Side-chain replacements in a nanobody against a VapC family toxin

The target was a VapC family toxin from a type II toxin-antitoxin system of Verrucomicrobiae. Its site combined a helix near the N-terminus with the end of a later helix and the loop that followed it.

Target sequence: MKVLVDSHIAVWWLDDPSRLSQRAREVIADPANEVFLSAATVWELGLKIAKGKLLMPVDFTDVLREDGFSDLPITVDHANASIHLPRHHGDPFDRLLIAQAIVDDLVLITRDAAMFEYELALLKG

Starting nanobody (VHH) sequence: QVQLVESGGGLVQAGGSLRLSCAASGRTGSILVTGWFRQAQGKEREFVATIYYNNDRTYYTNSVKGRFTISRDDATNTVYLQMNSLKPEDTAIYYCAAEGISIDFDPEEPNNYNYWGQGTQVTVSS

Backbone model:
């Protein structure tokens, strides 16, 4: 399957995968699955690191790539879809992830209850 | 898996200087931040200074700004607190604390640090 992780899922994978649900760990660890890391997530995490709100190694993108994560760029279609989403979620980074998952037919791994109000494939993280 | 040992405490006259050291051992590559806290007799543990390893950004409590400097030596896994122009109110047990990967980190909050040293006494006489 093709899956997209949100920022908390990516951080927990790096820090302590036991904090993830068993299904989320199994899906991310399975080499048969394509696991994506969004440019939106890299940007969100980078901003939080710069503010001192998130402690992470500066090379976290490279570490995730070495773990088999694939890059997911932001396209104009992703951006357009995000502005037309119903207003269940106000965070622009999370709205971009939802739009990417819908447009690219990805399963979004998340623990955020607000994302479950959208019509997309979800996996509880 | 990370051990911290403070040193450099002692008795000093007001206006004097001390340099505290916090030597880390074990899984030191996992450390992303080190801070100093202090606890005077009968008071709560309070934030003094913090240094972030990714960019060497530093934070100080207002009462020590301009007098104290936090720094680190990556080669020796040691963080220093240079304390100048010491005052009697700086008398306390000084603790170093360290943290790795953390979501919603607040450098001034003791509960945000998982690794602690045993402390070193600093006494400033008038």
């Amino acid at each position: 399957m093709k899956v997209l992780v949100d920022s908390h899922i990516a951080v927990w994978w790096l820090d302590d995968p036991s904090r993830l649900s068993q299904r989320a760990r199994e899906v991310i660890a399975d080499p048969a699955n394509e696991v994506f890391l969004s440019a939106a997530t890299v940007w969100e995490l980078g901003l939080k690191i710069a503010k001192g709100k998130l402690l992470m190694p500066v090379d976290f993108t490279d570490v995730l790539r070495e773990d088999g994560f694939s890059d997911l760029p932001i396209t104009v279609d992703h951006a357009n879809a995000s502005i037309h989403l119903p207003r269940h979620h106000g965070d622009p980074f999370d709205r971009l992830l939802i739009a990417q998952a819908i447009v690219d037919d990805l399963v979004l791994i998340t623990r955020d209850a607000a994302m479950f109000e959208y019509e997309l494939a979800l996996l509880k993280g | 898996q990370v051990q911290l040992v403070e040193s450099g405490g002692g008795l000093v006259q007001a206006g004097g200087s001390l340099r505290l050291s916090c030597a880390a051992s074990g899984r030191t590559g996992s450390i992303l931040v080190t801070g100093w806290f202090r606890q005077a007799q009968g008071k709560e543990r309070e934030f003094v200074a913090t240094i972030y390893y990714n960019n060497d950004r530093t934070y100080y409590t207002n009462s020590v700004k301009g007098r104290f400097t936090i720094s680190r030596d990556d080669a020796t896994n040691t963080v220093y607190l240079q304390m100048n122009s010491l005052k009697p109110e700086d008398t306390a047990i000084y603790y170093c604390a360290a943290e790795g990967i953390s979501i919603d980190f607040d450098p001034e909050e003791p509960n945000n640090y998982n690794y602690w040293g045993q402390g070193t006494q600093v006494t400033v006489s008038s």

All structures and binding effects described here were computed, and none were measured. Residues are numbered sequentially along each chain, without an antibody numbering scheme.

In the starting model, the target's Leu55 was surrounded by all three binding loops of the nanobody: Leu32 and Val33 of CDR1, Tyr52 of CDR2, and Glu99, Ser102 and Phe105 of CDR3. The CDR3 backbone hydrogen-bonded to the backbone of target Lys53 and Leu55, while binder Ile101 and Ile103 reached the helix bearing target His8 to Asp15. Each variant was made from the running best, initially this design, and compared with it.

1. S102L gave a far poorer predicted binder. In CDR3, Ser102 had rested against target Leu55 and shared a backbone hydrogen bond with it, but the variant could not be placed reliably on the target. Leucine can make the same backbone bond, so the contacts did not explain the loss. The starting design was retained.

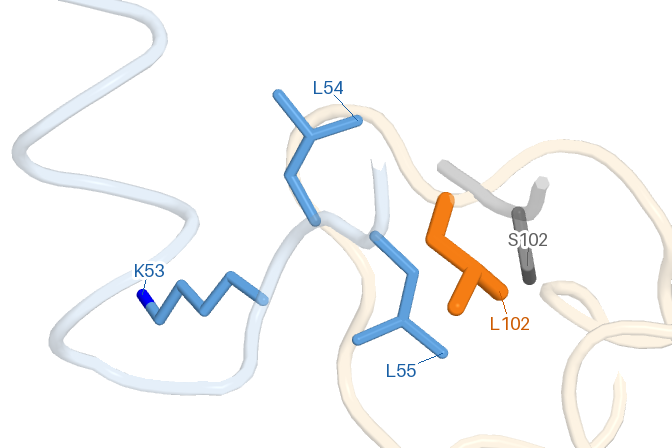
S102L is shown with the old side chain in gray, the new one in orange, and target Lys53, Leu54 and Leu55 in blue. Only one of the repeated predictions is pictured each time, with dashes for its possible hydrogen bonds; the text follows the consensus of the predictions, so the two can differ.

2. I103M+F105Y ranked higher and became the running best. In CDR3, Ile103 had packed against target His8, Val11 and Trp12, and Met103 kept His8 and Val11. Tyr105, like the phenylalanine before it, lay against target Leu55 and bonded to the backbone of Lys53. Flexible, unbranched methionine may have settled more easily on the helix, but no new contact accounted for the gain, and neither replacement was tested alone.

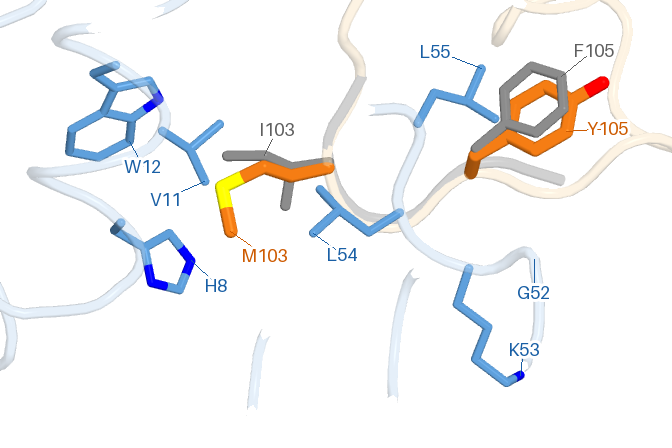
I103M+F105Y is shown with target His8, Val11, Trp12 and Gly52 to Leu55.

3. With I101K+D104F, computed binding went down sharply, and the pair was discarded. Binder Ile101 had bridged Leu14 and Asp15 of the target helix and Pro57 of the target loop, whereas binder Asp104 only grazed target Lys53. No dependable model of the new complex emerged. A charge in place of the nonpolar bridge may have been costly despite the nearby Asp15, although the ring at 104 could also have been responsible.

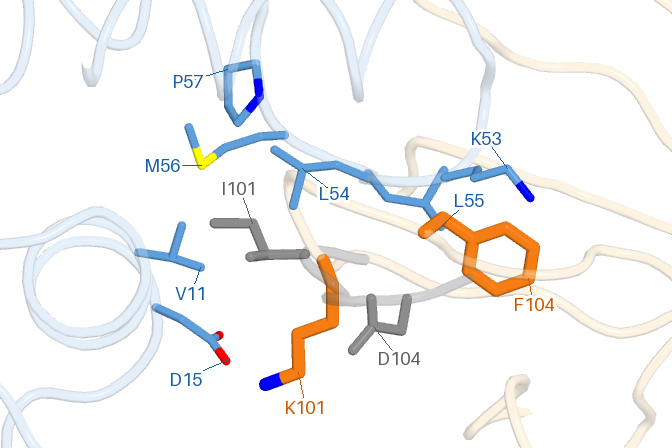
I101K+D104F is laid onto the earlier design's pose, near target Asp15, Lys53 and Pro57.

4. V33I+E99Q+Y105L was disfavored by the calculation and was not kept. All three binder positions bordered target Leu55. Ile33 maintained that contact, Gln99 made it only faintly, and Leu105 preserved both the packing and the backbone bond to target Lys53. Leucine may have covered Leu55 less well than a flat aromatic ring, but its effect could not be separated from the others.

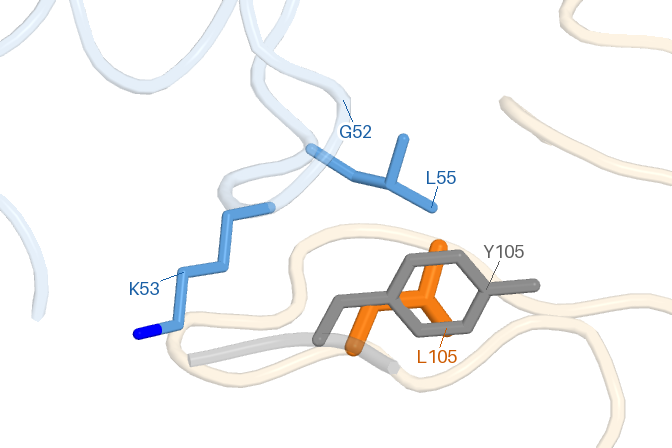
Y105L is shown beside target Gly52, Lys53 and Leu55.

5. The predicted effect of L32S+I101Y was negative, leaving the running best unchanged. In CDR1, Leu32 had spanned target Leu55, Met56 and Pro57, whereas the small, polar serine reached only Leu55. Tyr101 kept the isoleucine's partners and added target Met56, while binder Asn54 in CDR2 lost touch with target Val58. Thinner coverage of the nonpolar loop was a plausible cause, though the tyrosine may also have fitted less well.

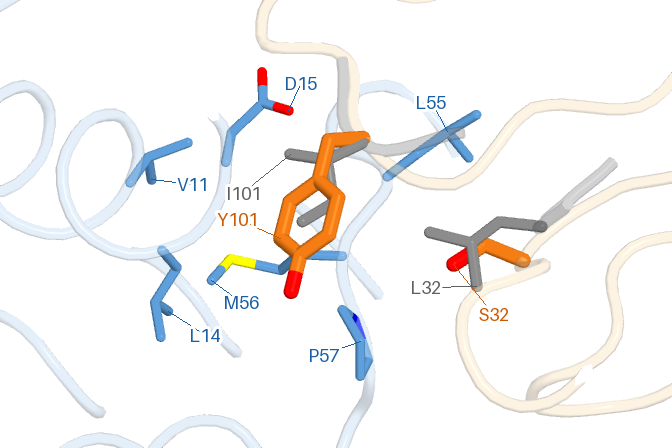
L32S+I101Y is shown with target Leu14, Asp15 and Leu55 to Pro57.

6. L32W ranked far lower and was set aside. The leucine had lain along target Leu55, Met56 and Pro57, but with tryptophan the nanobody found no convincing position. Since nothing else had changed, the result suggested that the large, rigid indole was hard to accommodate between CDR1 and the target loop, however hydrophobic it was.

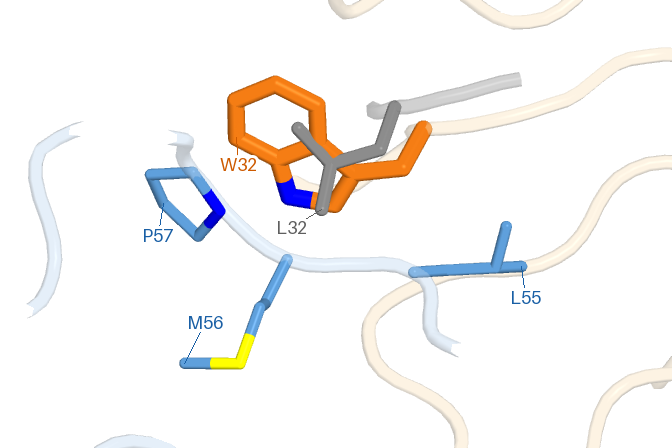
L32W is shown against target Leu55, Met56 and Pro57.

7. L32V+V33G+E99T produced a much poorer predicted binder and was dropped. Binder Leu32, Val33 and Glu99 had all touched target Leu55, with Leu32 extending to Met56 and Pro57. The variant's placement was too uncertain for contacts to be assigned. Every replacement shortened or removed a side chain, so together they may have opened the enclosure around Leu55, and glycine may also have loosened CDR1.

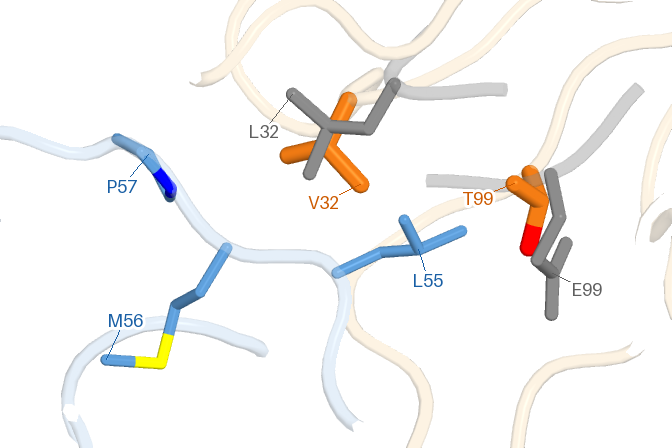
L32V+E99T is shown near target Leu55, Met56 and Pro57.

8. M103Y left computed binding about the same, and the running best kept its methionine. Binder Met103 had touched target His8 and Val11. Tyrosine retained these, reached target Ser7, Lys48 and Leu54, and formed a hydrogen bond to Ser7. The wider contact brought no clear benefit, perhaps because fitting the ring and stripping water from its hydroxyl cost as much as the new interactions returned.

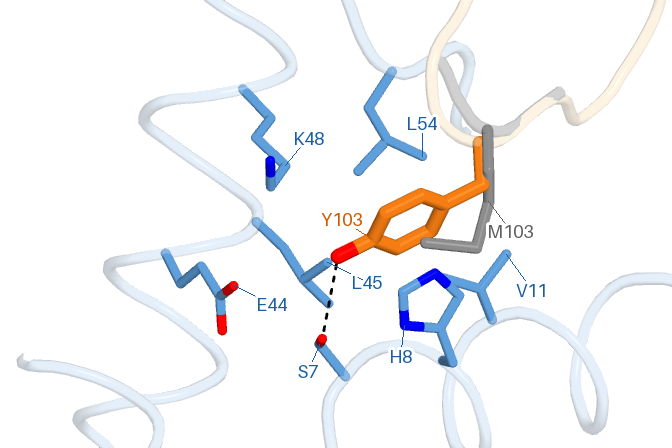
M103Y is shown among target Ser7, His8, Val11, Lys48 and Leu54.

9. The calculation strongly disfavored I101N, so isoleucine stayed. Binder Ile101 had packed against target Leu14, Asp15 and Pro57, but asparagine held only Asp15. The two side chains are of broadly similar size, and the lost partners were the nonpolar ones. This position therefore appeared to need a hydrocarbon surface linking the target's helix and loop.

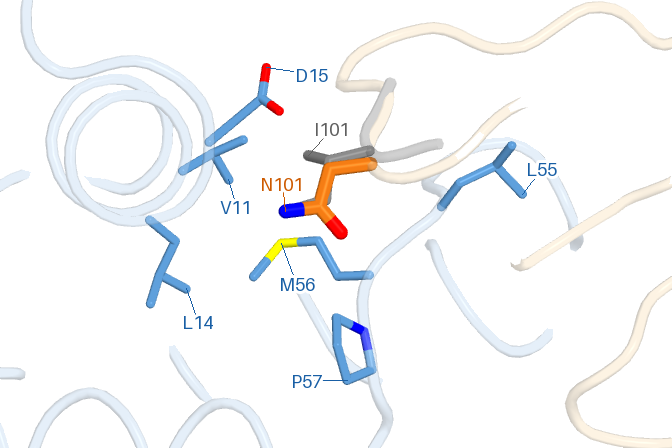
I101N is shown with target Leu14, Asp15, Met56 and Pro57.

10. L32I+E99K+I101F ranked lower and was not carried forward. Ile32 touched target Leu55 and Met56 but no longer Pro57, and Lys99 lay against Leu55 as the glutamate had. Phe101 added target Met56 to the isoleucine's contacts, and binder Met103 gained target Trp12. As in variant 5, a ring at 101 accompanied a shorter reach at 32. Either might have been unfavorable, as might the charge reversal at 99.

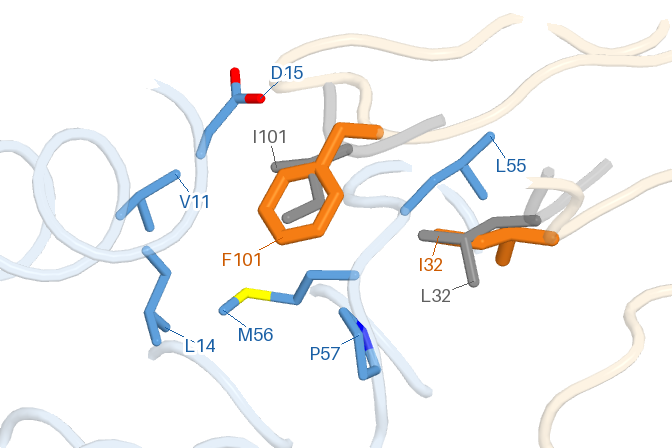
L32I+I101F is shown beside target Leu14, Asp15 and Leu55 to Pro57.

11. Computed binding went up with L32M+S102L+Y105F, which became the running best. Met32 covered target Leu55, Met56 and Pro57 as leucine had. Leu102 and Phe105 both packed against target Leu55 and kept their backbone bonds to Leu55 and Lys53, respectively. With the partners unchanged, a more nonpolar enclosure of Leu55 was a possible explanation, though no single replacement could be credited. S102L alone had been strongly disfavored in the starting design, so its effect apparently depended on other binder residues, here the methionines at 32 and 103.

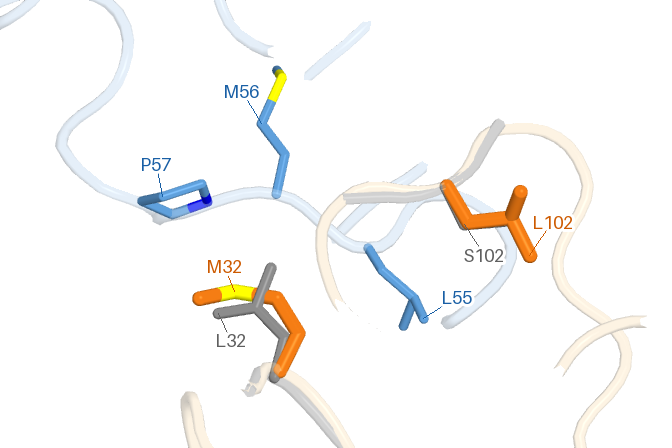
L32M+S102L is shown with target Leu55, Met56 and Pro57.

12. Y59H+F105S had a large negative predicted effect and was rejected. Tyr59 in CDR2 had made no lasting contact with the target, whereas binder Phe105 had covered target Leu55 and bonded to the backbone of Lys53. The variant yielded no trustworthy bound structure. Loss of the ring at 105 was the more direct explanation, but an effect of His59 on the nanobody itself could not be excluded.

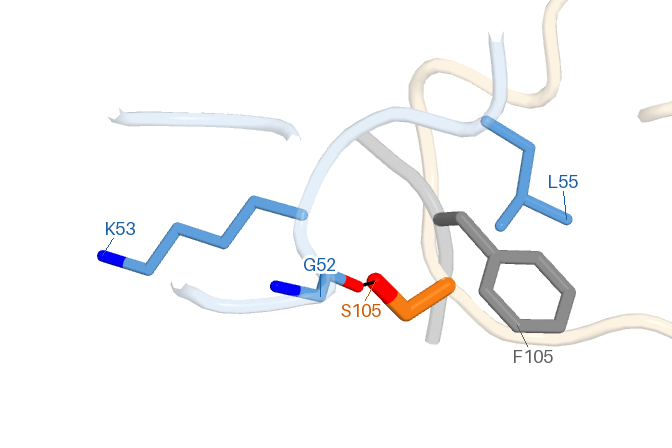
F105S is shown near target Gly52, Lys53 and Leu55.

13. L102I+M103W+F105Y was a far poorer predicted binder, and the running best stood. Binder Leu102 and Phe105 had held the target loop through backbone bonds and packing, while Met103 touched target His8, Val11 and Leu54. The new contacts could not be established. Because Tyr105 had been accommodated earlier, suspicion fell on the bulk of Trp103 or on the branch that Ile102 placed next to the hydrogen-bonded backbone.

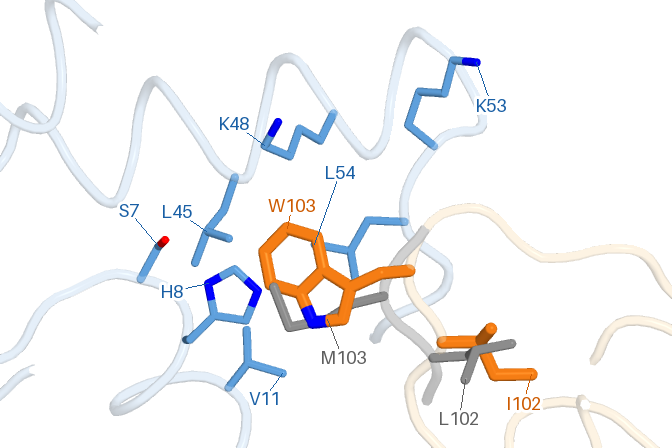
L102I+M103W is shown with target His8, Val11, Lys53 and Leu54.

14. E99Q was favored by the calculation and became the running best. In CDR3, Gln99 packed against target Leu55 just as Glu99 had. Glutamine keeps nearly the same shape without the charge, which probably made it less costly to shield from water beside a leucine. The same replacement had been part of the lower-ranking variant 4, where its companions or the different background may have masked the benefit.

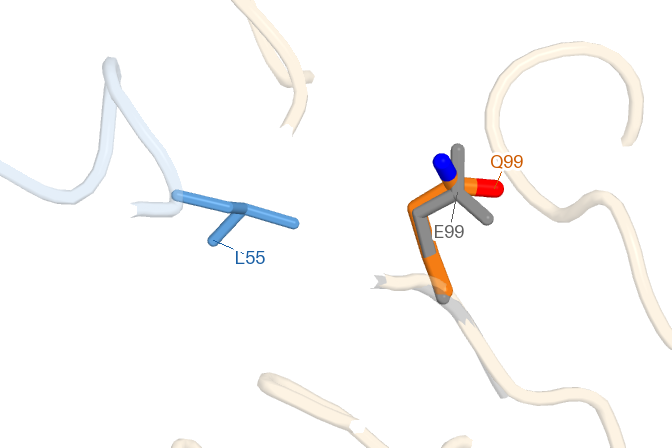
E99Q is shown next to target Leu55.

15. With M103W+F105E, computed binding went down steeply, and neither replacement was kept. Binder Met103 had nestled among target His8, Val11, Trp12 and Leu54, and Phe105 had lain on target Leu55. The variant had no well-defined binding mode. Tryptophan may have crowded the helix, and glutamate would have put a charge against a nonpolar side chain, but the two effects were not separated.

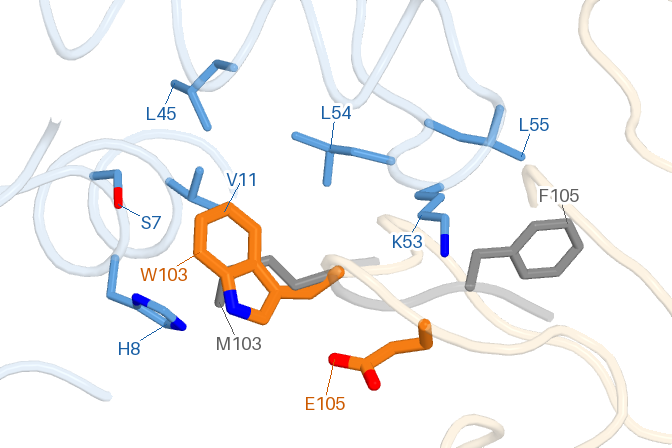
M103W+F105E is shown among target His8, Val11 and Lys53 to Leu55.

16. D104W+F105I ranked far lower and was discarded. Binder Asp104 and Phe105 had both hydrogen-bonded through their backbones to that of target Lys53, with the ring also touching Leu55. The variant could not be positioned with confidence. Such bonds depend on loop shape, which a bulky residue at 104 or a β-branched one at 105 may have disturbed.

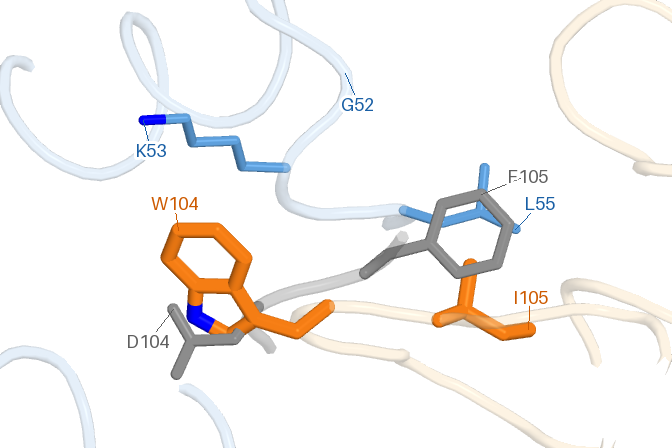
D104W+F105I is shown beside target Gly52, Lys53 and Leu55.

The best design overall was variant 14, a far better predicted binder than the start, with a confidently modelled interface. It carried L32M+E99Q+S102L+I103M, position 105 having returned to phenylalanine.

Final nanobody sequence: QVQLVESGGGLVQAGGSLRLSCAASGRTGSIMVTGWFRQAQGKEREFVATIYYNNDRTYYTNSVKGRFTISRDDATNTVYLQMNSLKPEDTAIYYCAAQGILMDFDPEEPNNYNYWGQGTQVTVSS

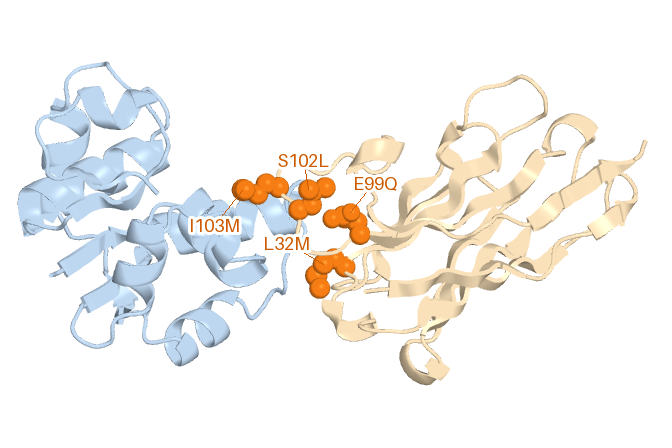
The whole final complex is shown with the target in pale blue, the binder in pale orange, and the side chains of L32M+E99Q+S102L+I103M as orange spheres.

Against this target, the predictions favored an uncharged, largely nonpolar enclosure of Leu55, formed by binder Met32, Val33, Tyr52, Gln99, Leu102 and Phe105. The backbone at binder positions 102, 104 and 105 paired with that of target Leu55 and Lys53. In CDR2, Tyr52 and Arg57 hydrogen-bonded to the target backbone at Gly52 and Lys51, and Asn54 touched target Val58.

The preferred binder side chains were methionine or leucine at 32, reaching target Pro57, neutral glutamine at 99, and isoleucine at 101 between helix and loop. Methionine or tyrosine suited 103 against the helix, and phenylalanine or tyrosine suited 105. Leucine at 102 appeared in favored designs only alongside Met32 and Met103.

The clearest things to avoid were tryptophan at 32 and polar asparagine at 101, each strongly disfavored alone. The predictions also went against shortened side chains around target Leu55, rings at binder positions 101 and 104, tryptophan at 103 and loss of the ring at 105, although that evidence came only from combined replacements.